# Nanobody design review: the Actinomycetaceae head-to-tail stopper

Target, the head-to-tail stopper from Actinomycetaceae: MLKRITTTLMIYRAPQGVDDDGYPLLERPWTQWETVAWPVWTVSPRWEEREHAGGRQTVASGLRISAPIDGPRPEPDDVVMVPGLESGGPYRVSGEVLVWDRNPFLAVTRLRGIVVNLERSRR

Starting nanobody, numbered sequentially: QVQLQESGGGLVQAGGSLRLSCAASGSILKNNFRTWYRQAPGKQREWVATMVNGVIKNYASSVEGRFTLSRDNAKNTVYLQMNSLKPEDTAVYYCNLMQGEDNYWGQGTQVTVSS

The predicted pose of the binder on its target:
């Protein structure tokens, strides 16, 4: 299984601290935040199944990103933009970053990555 | 507001080259994506290449090594140099700009590669 960079997302890094007047910097529009380019392996829809009477229903809930473990990653409060999609953002991290740093079926694998779930940001 | 105009398409024999241009009218923000997609008749639109913030370049595996992104900042234009063209590259090529919450598309330029 080969992993390669397929696209680069943009992380708008939520600023820490306050301005000279004491207002939190993260209250500024996220479109003005500093950015970090985020090379990733895959961008895919994140689907959920929900049970209801007589069956299951699959619904889209956001995006699932797989990426190299040693690269950048979004932090809570960051905004992520995904290029070229009609629904290219804004997204925020949903849940914790999942880390995959070994394959239990291979004794010497060095294939290490992360999975980040993203959901559409309302604000 | 930004408008995008593609140009440079046409008919070329297999093995040939073309350079596509995507000129933008209006302001390009520092943080942006400039992307090429293509769509052949009856197929889904396919990502080709993206330039991130005018610096980082990513290519689909089907075109890597044959296609090259470049830019001319004075003209707000991104280029797609397409070498070693194959009949499978035949499609309408679209450029896209995404900046902030805005997402802009051009109208497309036809590329036809004959054997």
């Amino acid at each position: 299984m080969l992993k390669r960079i397929t696209t680069t997302l943009m992380i708008y890094r939520a600023p820490q601290g306050v301005d000279d007047d004491g207002y939190p910097l993260l209250e500024r529009p996220w479109t003005q935040w500093e950015t970090v380019a985020w090379p990733v392996w895959t961008v895919s829809p994140r689907w959920e199944e929900r049970e209801h009477a007589g069956g299951r229903q699959t619904v889209a809930s956001g995006l699932r990103i797989s990426a190299p473990i040693d690269g950048p990653r979004p932090e809570p409060d960051d905004v992520v933009m995904v290029p070229g999609l009609e629904s290219g953002g804004p997204y925020r991290v949903s849940g914790e970053v999942l880390v995959w740093d070994r394959n239990p079926f291979l004794a010497v694998t060095r294939l290490r990555g992360i999975v980040v779930n993203l959901e559409r940001s309302r604000r | 507001q930004v408008q995008l105009q593609e140009s440079g398409g046409g008919l070329v024999q297999a093995g040939g080259s073309l350079r596509l241009s995507c000129a933008a009218s209006g302001s390009i923000l520092k943080n942006n994506f400039r992307t090429w997609y293509r769509q052949a008749p009856g197929k889904q639109r396919e990502w080709v290449a993206t330039m991130v913030n005018g610096v980082i370049k990513n290519y689909a595996s089907s075109v890597e090594g044959r296609f090259t992104l470049s830019r001319d900042n004075a003209k707000n234009t991104v280029y797609l140099q397409m070498n070693s063209l194959k009949p499978e590259d035949t499609a309408v090529y679209y450029c896209n700009l995404m900046q902030g919450e805005d997402n802009y598309w051009g109208q497309g330029t036809q590329v036809t590669v004959s054997s």

Every structure and effect described here is computed from a model of the complex, not measured.

## 1. Tyr59→Trp + Asn96→Ser

Binder Tyr59 in CDR2 has no consistent target contact, and Asn96 in CDR3 grazes target Gly84. The change seems to hurt predicted binding, so the starting design stays. The variant cannot be placed reliably, and such sparse contacts do not explain why.

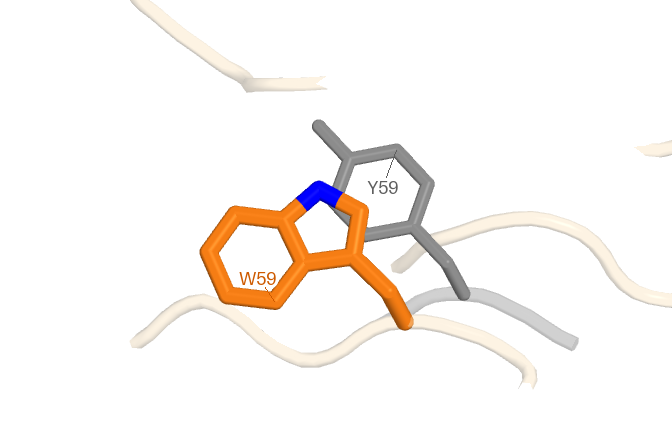
Tyr59→Trp, old side chain gray and new orange, with no target residue (blue in other close-ups) near enough to draw. Only one of the repeated predictions is pictured each time, with dashes for its possible hydrogen bonds; the text goes by what most predictions agree on, which may be fewer bonds.

## 2. Phe33→Gly + Asn53→Gly

In CDR1, Phe33 rests against target Leu9, Met10, Met81 and Pro83, while CDR2's Asn53 brushes target Met10 and Thr35. Owing to these mutations, the modelled complex strengthens, and both are carried forward.

Neither glycine makes much contact. Binder Asn31 gains a hydrogen bond to the target's Thr31 backbone and now bonds target Thr35 through its own backbone instead of its side chain. Framework Trp47 gains packing against target Thr8, while binder Tyr37 loses its bond to target Gly84. Removing bulk may let the binder settle differently against the target's strands.

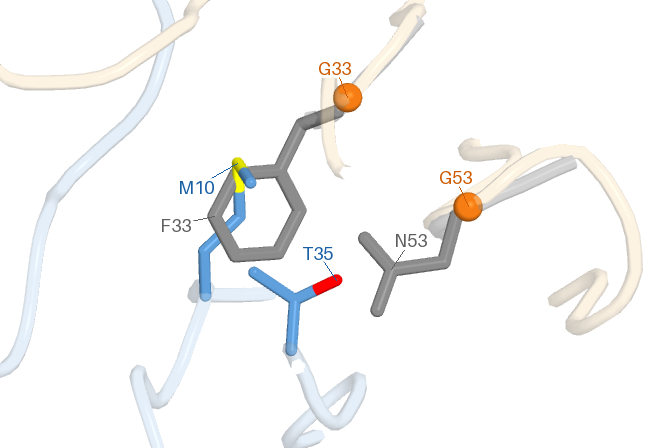
Phe33→Gly + Asn53→Gly beside target Met10 and Thr35, with the old binder overlaid on the new pose.

## 3. Leu29→Phe + Asn31→Ser + Met98→Ile + Glu101→Lys

Binder Leu29 grazes target Thr31, and Asn31 hydrogen-bonds to target Thr31, Trp33 and Thr35. In CDR3, Met98 sits on a hydrophobic patch of target Met10, Met81, Val82 and Pro83, and Glu101 lies against target Trp30 and Pro90. The predicted binding verdict is much worse than the best design so far. No reliable complex emerges; serine may be too short for asparagine's bonds, and branched isoleucine may fit the patch poorly.

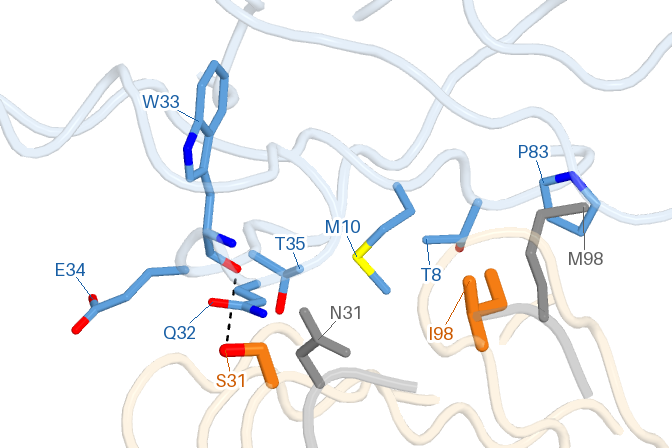
Met98→Ile + Asn31→Ser near target Met10, Trp33, Thr35 and Pro83.

## 4. Asn32→Phe + Met98→Leu + Gly100→Pro + Asn103→Asp

Consider binder Asn32, which skims target Met10, and Met98 on the hydrophobic patch. Gly100's backbone hydrogen-bonds to target Tyr12, and Asn103 bonds the target's Gly84 backbone. With all four mutated, predicted affinity is sharply lowered. The binding geometry is uncertain, but proline restricts the backbone and removes its amide hydrogen, which could distort CDR3.

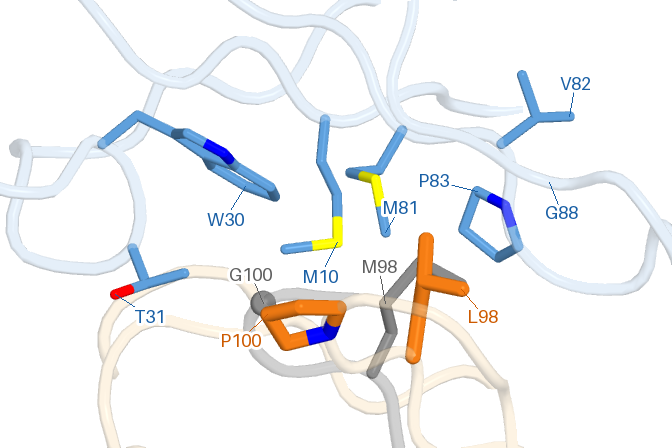
Met98→Leu + Gly100→Pro near target Met10, Trp30, Met81 and Pro83.

## 5. Val52→Ile + Met98→Arg

CDR2's Val52 contacts target Thr35, Val36 and Ala37, while binder Met98 covers the hydrophobic patch. What this variant does to predicted binding is reduce it greatly. No dependable pose results, perhaps because burying arginine's charge among nonpolar groups is costly.

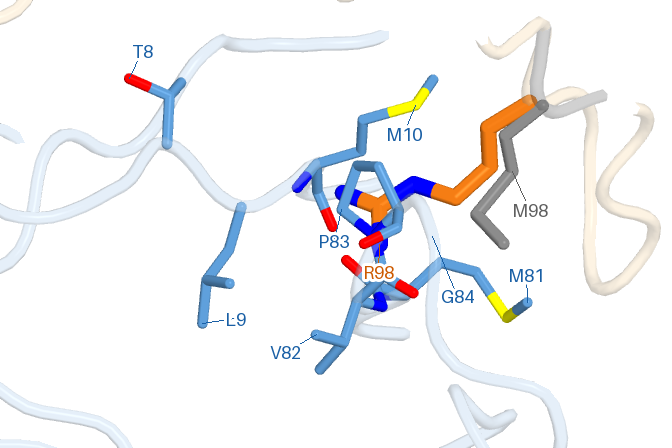
Met98→Arg overlaid on the earlier pose, near target Met10, Met81, Val82 and Pro83.

## 6. Asn58→Trp + Asn96→Phe + Met98→Lys + Gly100→Tyr

Binder Asn58 meets target Pro39, Asn96 brushes target Pro83 and Gly84, Met98 occupies the patch, and Gly100 bonds target Tyr12. Given these mutations, predicted binding drops steeply. The binder's placement is unresolved; the lysine's charge or crowding by the new aromatic rings could be responsible.

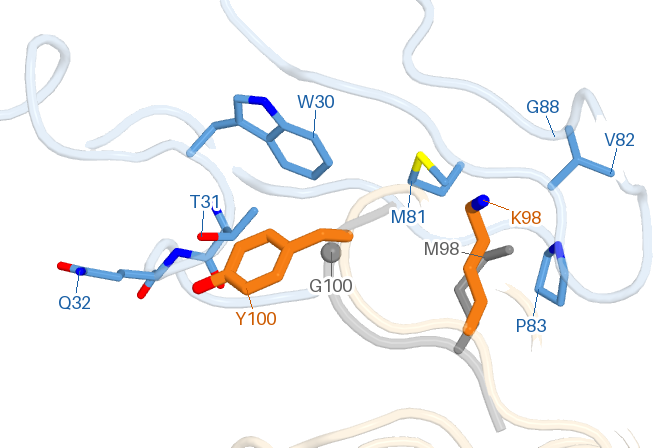
Met98→Lys + Gly100→Tyr overlaid on the earlier pose, near target Trp30, Thr31, Met81 and Pro83.

## 7. Asn31→Gly + Thr50→Ser

Asn31 ties CDR1 to target Thr31, Trp33 and Thr35, and CDR2's Thr50 leans on target Thr8. The change seems to hurt modelled binding badly. No trustworthy pose remains. Glycine cannot make side-chain hydrogen bonds and serine lacks threonine's methyl group, so either loss may matter.

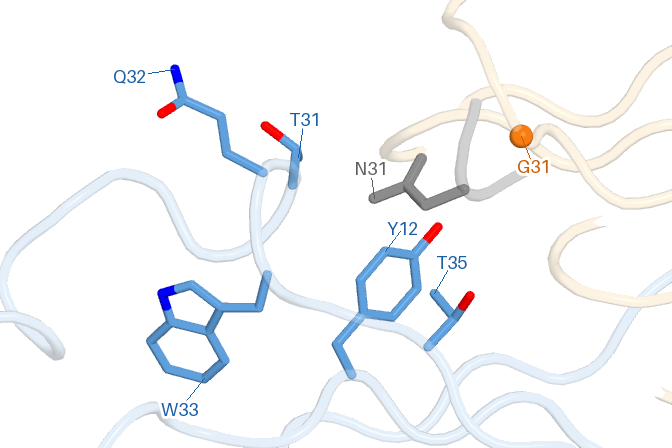
Asn31→Gly overlaid on the earlier pose, near target Thr31, Trp33 and Thr35.

## 8. Gly33→Leu + Thr35→Asp + Gly100→Met + Glu101→Gln

Binder Gly33 and Thr35 lightly touch target Met10 and Pro83, respectively. Gly100 bonds target Tyr12, and Glu101 meets target Trp30 and Pro90. Owing to these mutations, the predicted complex weakens greatly. Its arrangement is unclear, though side chains at the two glycine positions may obstruct a close approach.

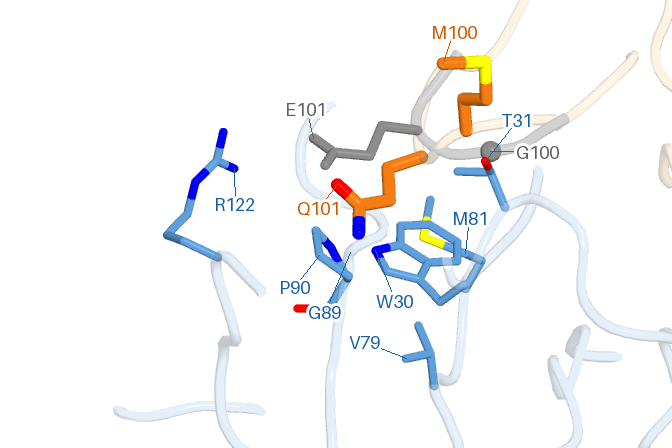
Glu101→Gln + Gly100→Met overlaid on the earlier pose, near target Trp30, Thr31 and Pro90.

## 9. Asn32→Asp + Ile56→Pro

Binder Asn32 skims target Met10, and CDR2's Ile56 rests on target Ala37. The predicted binding verdict is improved, and both mutations join the best design so far. Asp32 and Pro56 keep the same contacts, leaving the gain unexplained. Proline might stiffen CDR2 in a suitable shape, but neither mutation is tested alone.

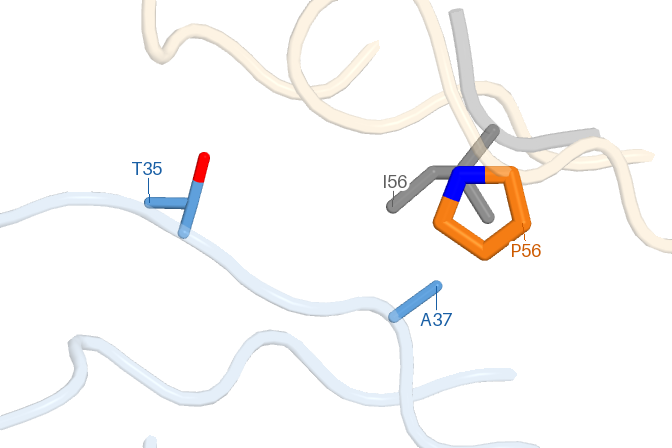
Ile56→Pro beside target Thr35 and Ala37.

## 10. Leu29→Phe + Gly100→Asp

Consider binder Leu29, which grazes target Thr31, and Gly100, which bonds target Tyr12. With both replaced, expected affinity is far lower than for the best design so far. There is no reliable pose to inspect, but either larger residue could crowd the area around target Thr31.

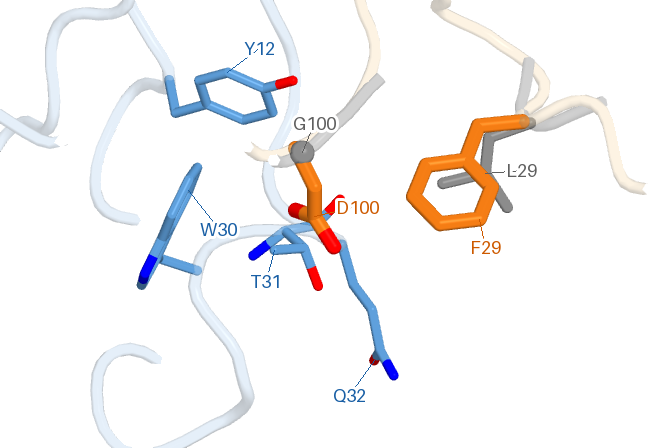
Gly100→Asp + Leu29→Phe overlaid on the earlier pose, near target Tyr12, Trp30 and Thr31.

## 11. Gly33→Ser + Gln99→Glu

Binder Gly33 just reaches target Met10, and CDR3's Gln99 brushes target Tyr12. What this variant does to computed binding is reduce it substantially.

Ser33 now presses on target Met10, and Glu99 has no consistent partner. Binder Asn31 loses its backbone bond to target Thr35, and Val52 loses contact with target Val36. Even a small side chain at position 33 may displace neighboring contacts, although the new charge could also contribute.

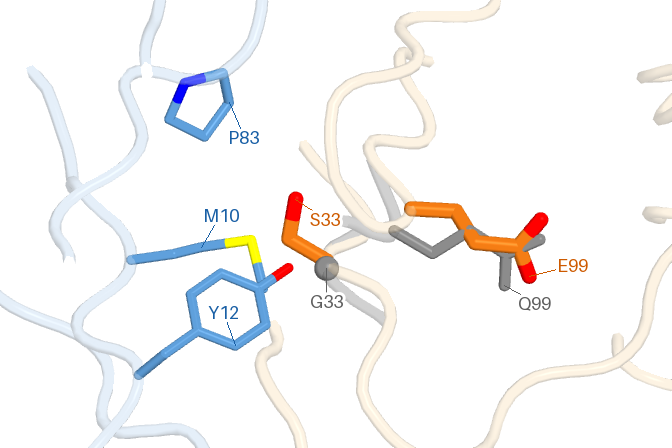
Gly33→Ser + Gln99→Glu near target Met10, Tyr12 and Pro83.

## 12. Asp32→Ala + Gly33→Ile + Asn58→Tyr + Glu101→Asp

Binder Asp32 and Gly33 skim target Met10, Asn58 meets target Pro39, and Glu101 lies against target Trp30 and Pro90. Given these mutations, predicted binding drops sharply. The model settles on no clear pose. Bulk at position 33 is again a suspect, as is aspartate's shorter reach at 101.

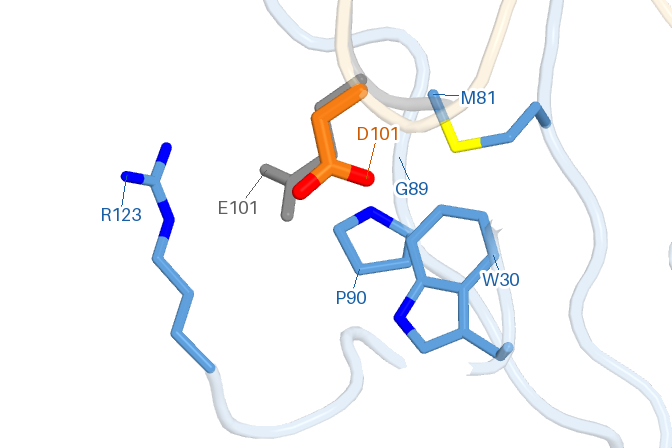
Glu101→Asp overlaid on the earlier pose, near target Trp30, Met81 and Pro90.

## 13. Leu29→Glu + Asn31→Leu + Asn96→Leu + Met98→Ile

Binder Leu29 grazes target Thr31, and Asn96 grazes target Pro83 and Gly84. Asn31 supplies CDR1's hydrogen bonds, and Met98 covers the hydrophobic patch. The change seems to hurt predicted binding severely. New contacts cannot be assigned, but leucine lacks Asn31's bonding amide, and isoleucine may not reproduce methionine's flexible fit.

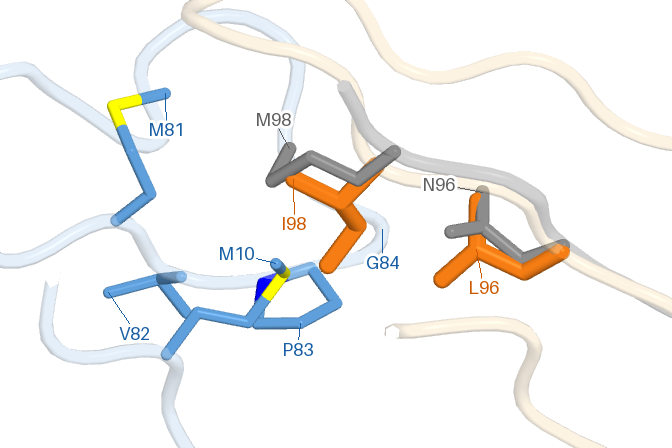
Met98→Ile + Asn96→Leu overlaid on the earlier pose, near target Met10, Met81, Pro83 and Gly84.

## 14. Asn31→Gln + Gly100→Ala

Binder Asn31 bonds target Thr31, Trp33 and Thr35, and Gly100 bonds target Tyr12. Owing to these mutations, the modelled complex weakens greatly.

Gln31 still touches target Thr35 but makes none of those hydrogen bonds, and binder Val52 loses target Val36. Ala100 keeps its backbone bond and adds contact with target Thr31. The lost bonds suggest that side-chain length matters at 31, though alanine's methyl could also shift the loops.

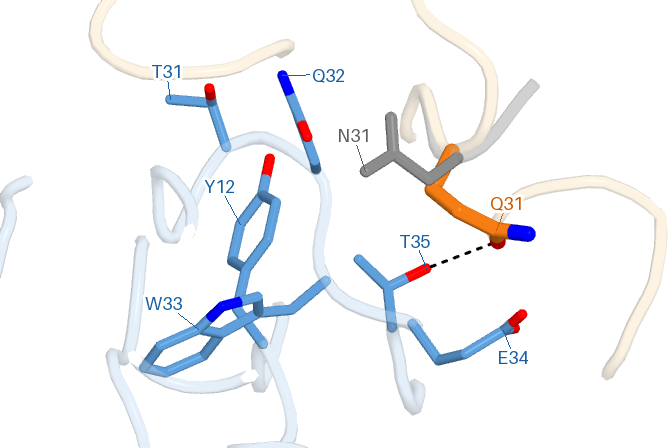
Asn31→Gln near target Thr31, Trp33 and Thr35.

## 15. Val52→Ile + Gly100→Tyr

Binder Val52 now nestles against target Met10, Thr35, Val36 and Ala37, while Gly100 bonds target Tyr12. The predicted binding verdict is much worse.

Ile52 keeps all those contacts except target Val36. Tyr100 rests on target Thr31 without the Tyr12 bond, and binder Glu101 loses target Trp30. Added bulk plausibly pushes one or both loops out of position.

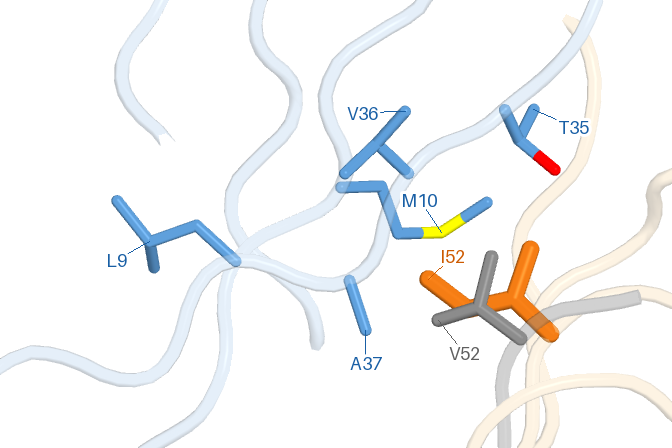
Val52→Ile near target Met10, Thr35, Val36 and Ala37.

## 16. Asp32→Ser + Val55→Thr + Lys57→Leu + Asn58→Thr

Consider binder Asp32, which skims target Met10, and Asn58, which meets target Pro39; CDR2's Val55 and Lys57 have no consistent target contact. With all four mutated, predicted affinity is raised, and the variant is kept.

Thr55 contacts target Val36 and hydrogen-bonds to the target's Ala37 backbone. Thr58 retains target Pro39 and adds a bond to target Thr8. Binder Ser32 remains peripheral, Leu57 has no regular partner, and Pro56 loses target Ala37. The threonines probably help by pairing a hydroxyl with a small nonpolar surface, although their effects are not isolated.

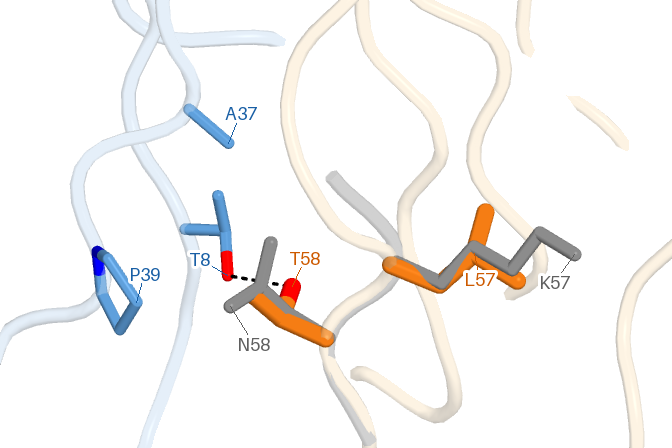
Asn58→Thr + Lys57→Leu, with target Thr8, Ala37 and Pro39.

## What this target wants from a binder

Variant 16 is the best overall, with predicted binding far better than the start. It carries Asn32→Ser + Phe33→Gly + Asn53→Gly + Val55→Thr + Ile56→Pro + Lys57→Leu + Asn58→Thr.

Final nanobody: QVQLQESGGGLVQAGGSLRLSCAASGSILKNSGRTWYRQAPGKQREWVATMVGGTPLTYASSVEGRFTLSRDNAKNTVYLQMNSLKPEDTAVYYCNLMQGEDNYWGQGTQVTVSS

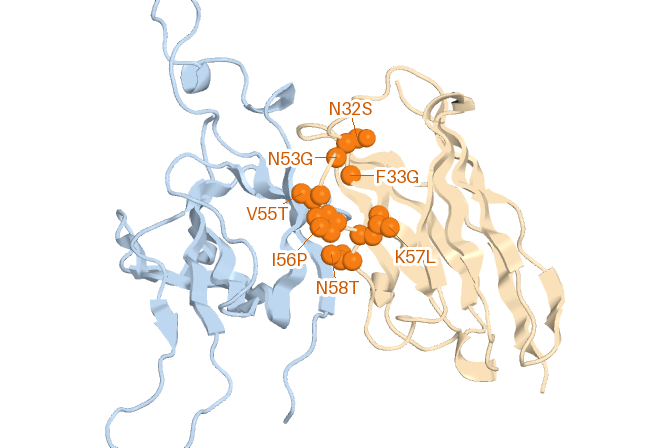
The final complex, target pale blue and binder pale orange, with side chains that differ from the start as orange spheres.

The predictions favor a short amide, Asn31, bonding to target Thr31, Trp33 and Thr35, and a flexible nonpolar side chain, Met98, on target Met10, Met81, Val82 and Pro83. Along the target's strands they favor compact binder residues: Thr50, Val52, Thr55 and Thr58. Further contacts come from framework Trp47 over target Ile5 through Thr8, binder Glu101 against target Trp30 and Pro90, and binder Tyr37, Arg45 and Asn103 bonding the target backbone from Pro83 to Leu85.

They also favor keeping glycine at binder positions 33 and 100, and avoiding replacements for Asn31, branched or charged residues at 98, and extra bulk at 52. Because every variant combines mutations, these preferences are inferences from recurring patterns.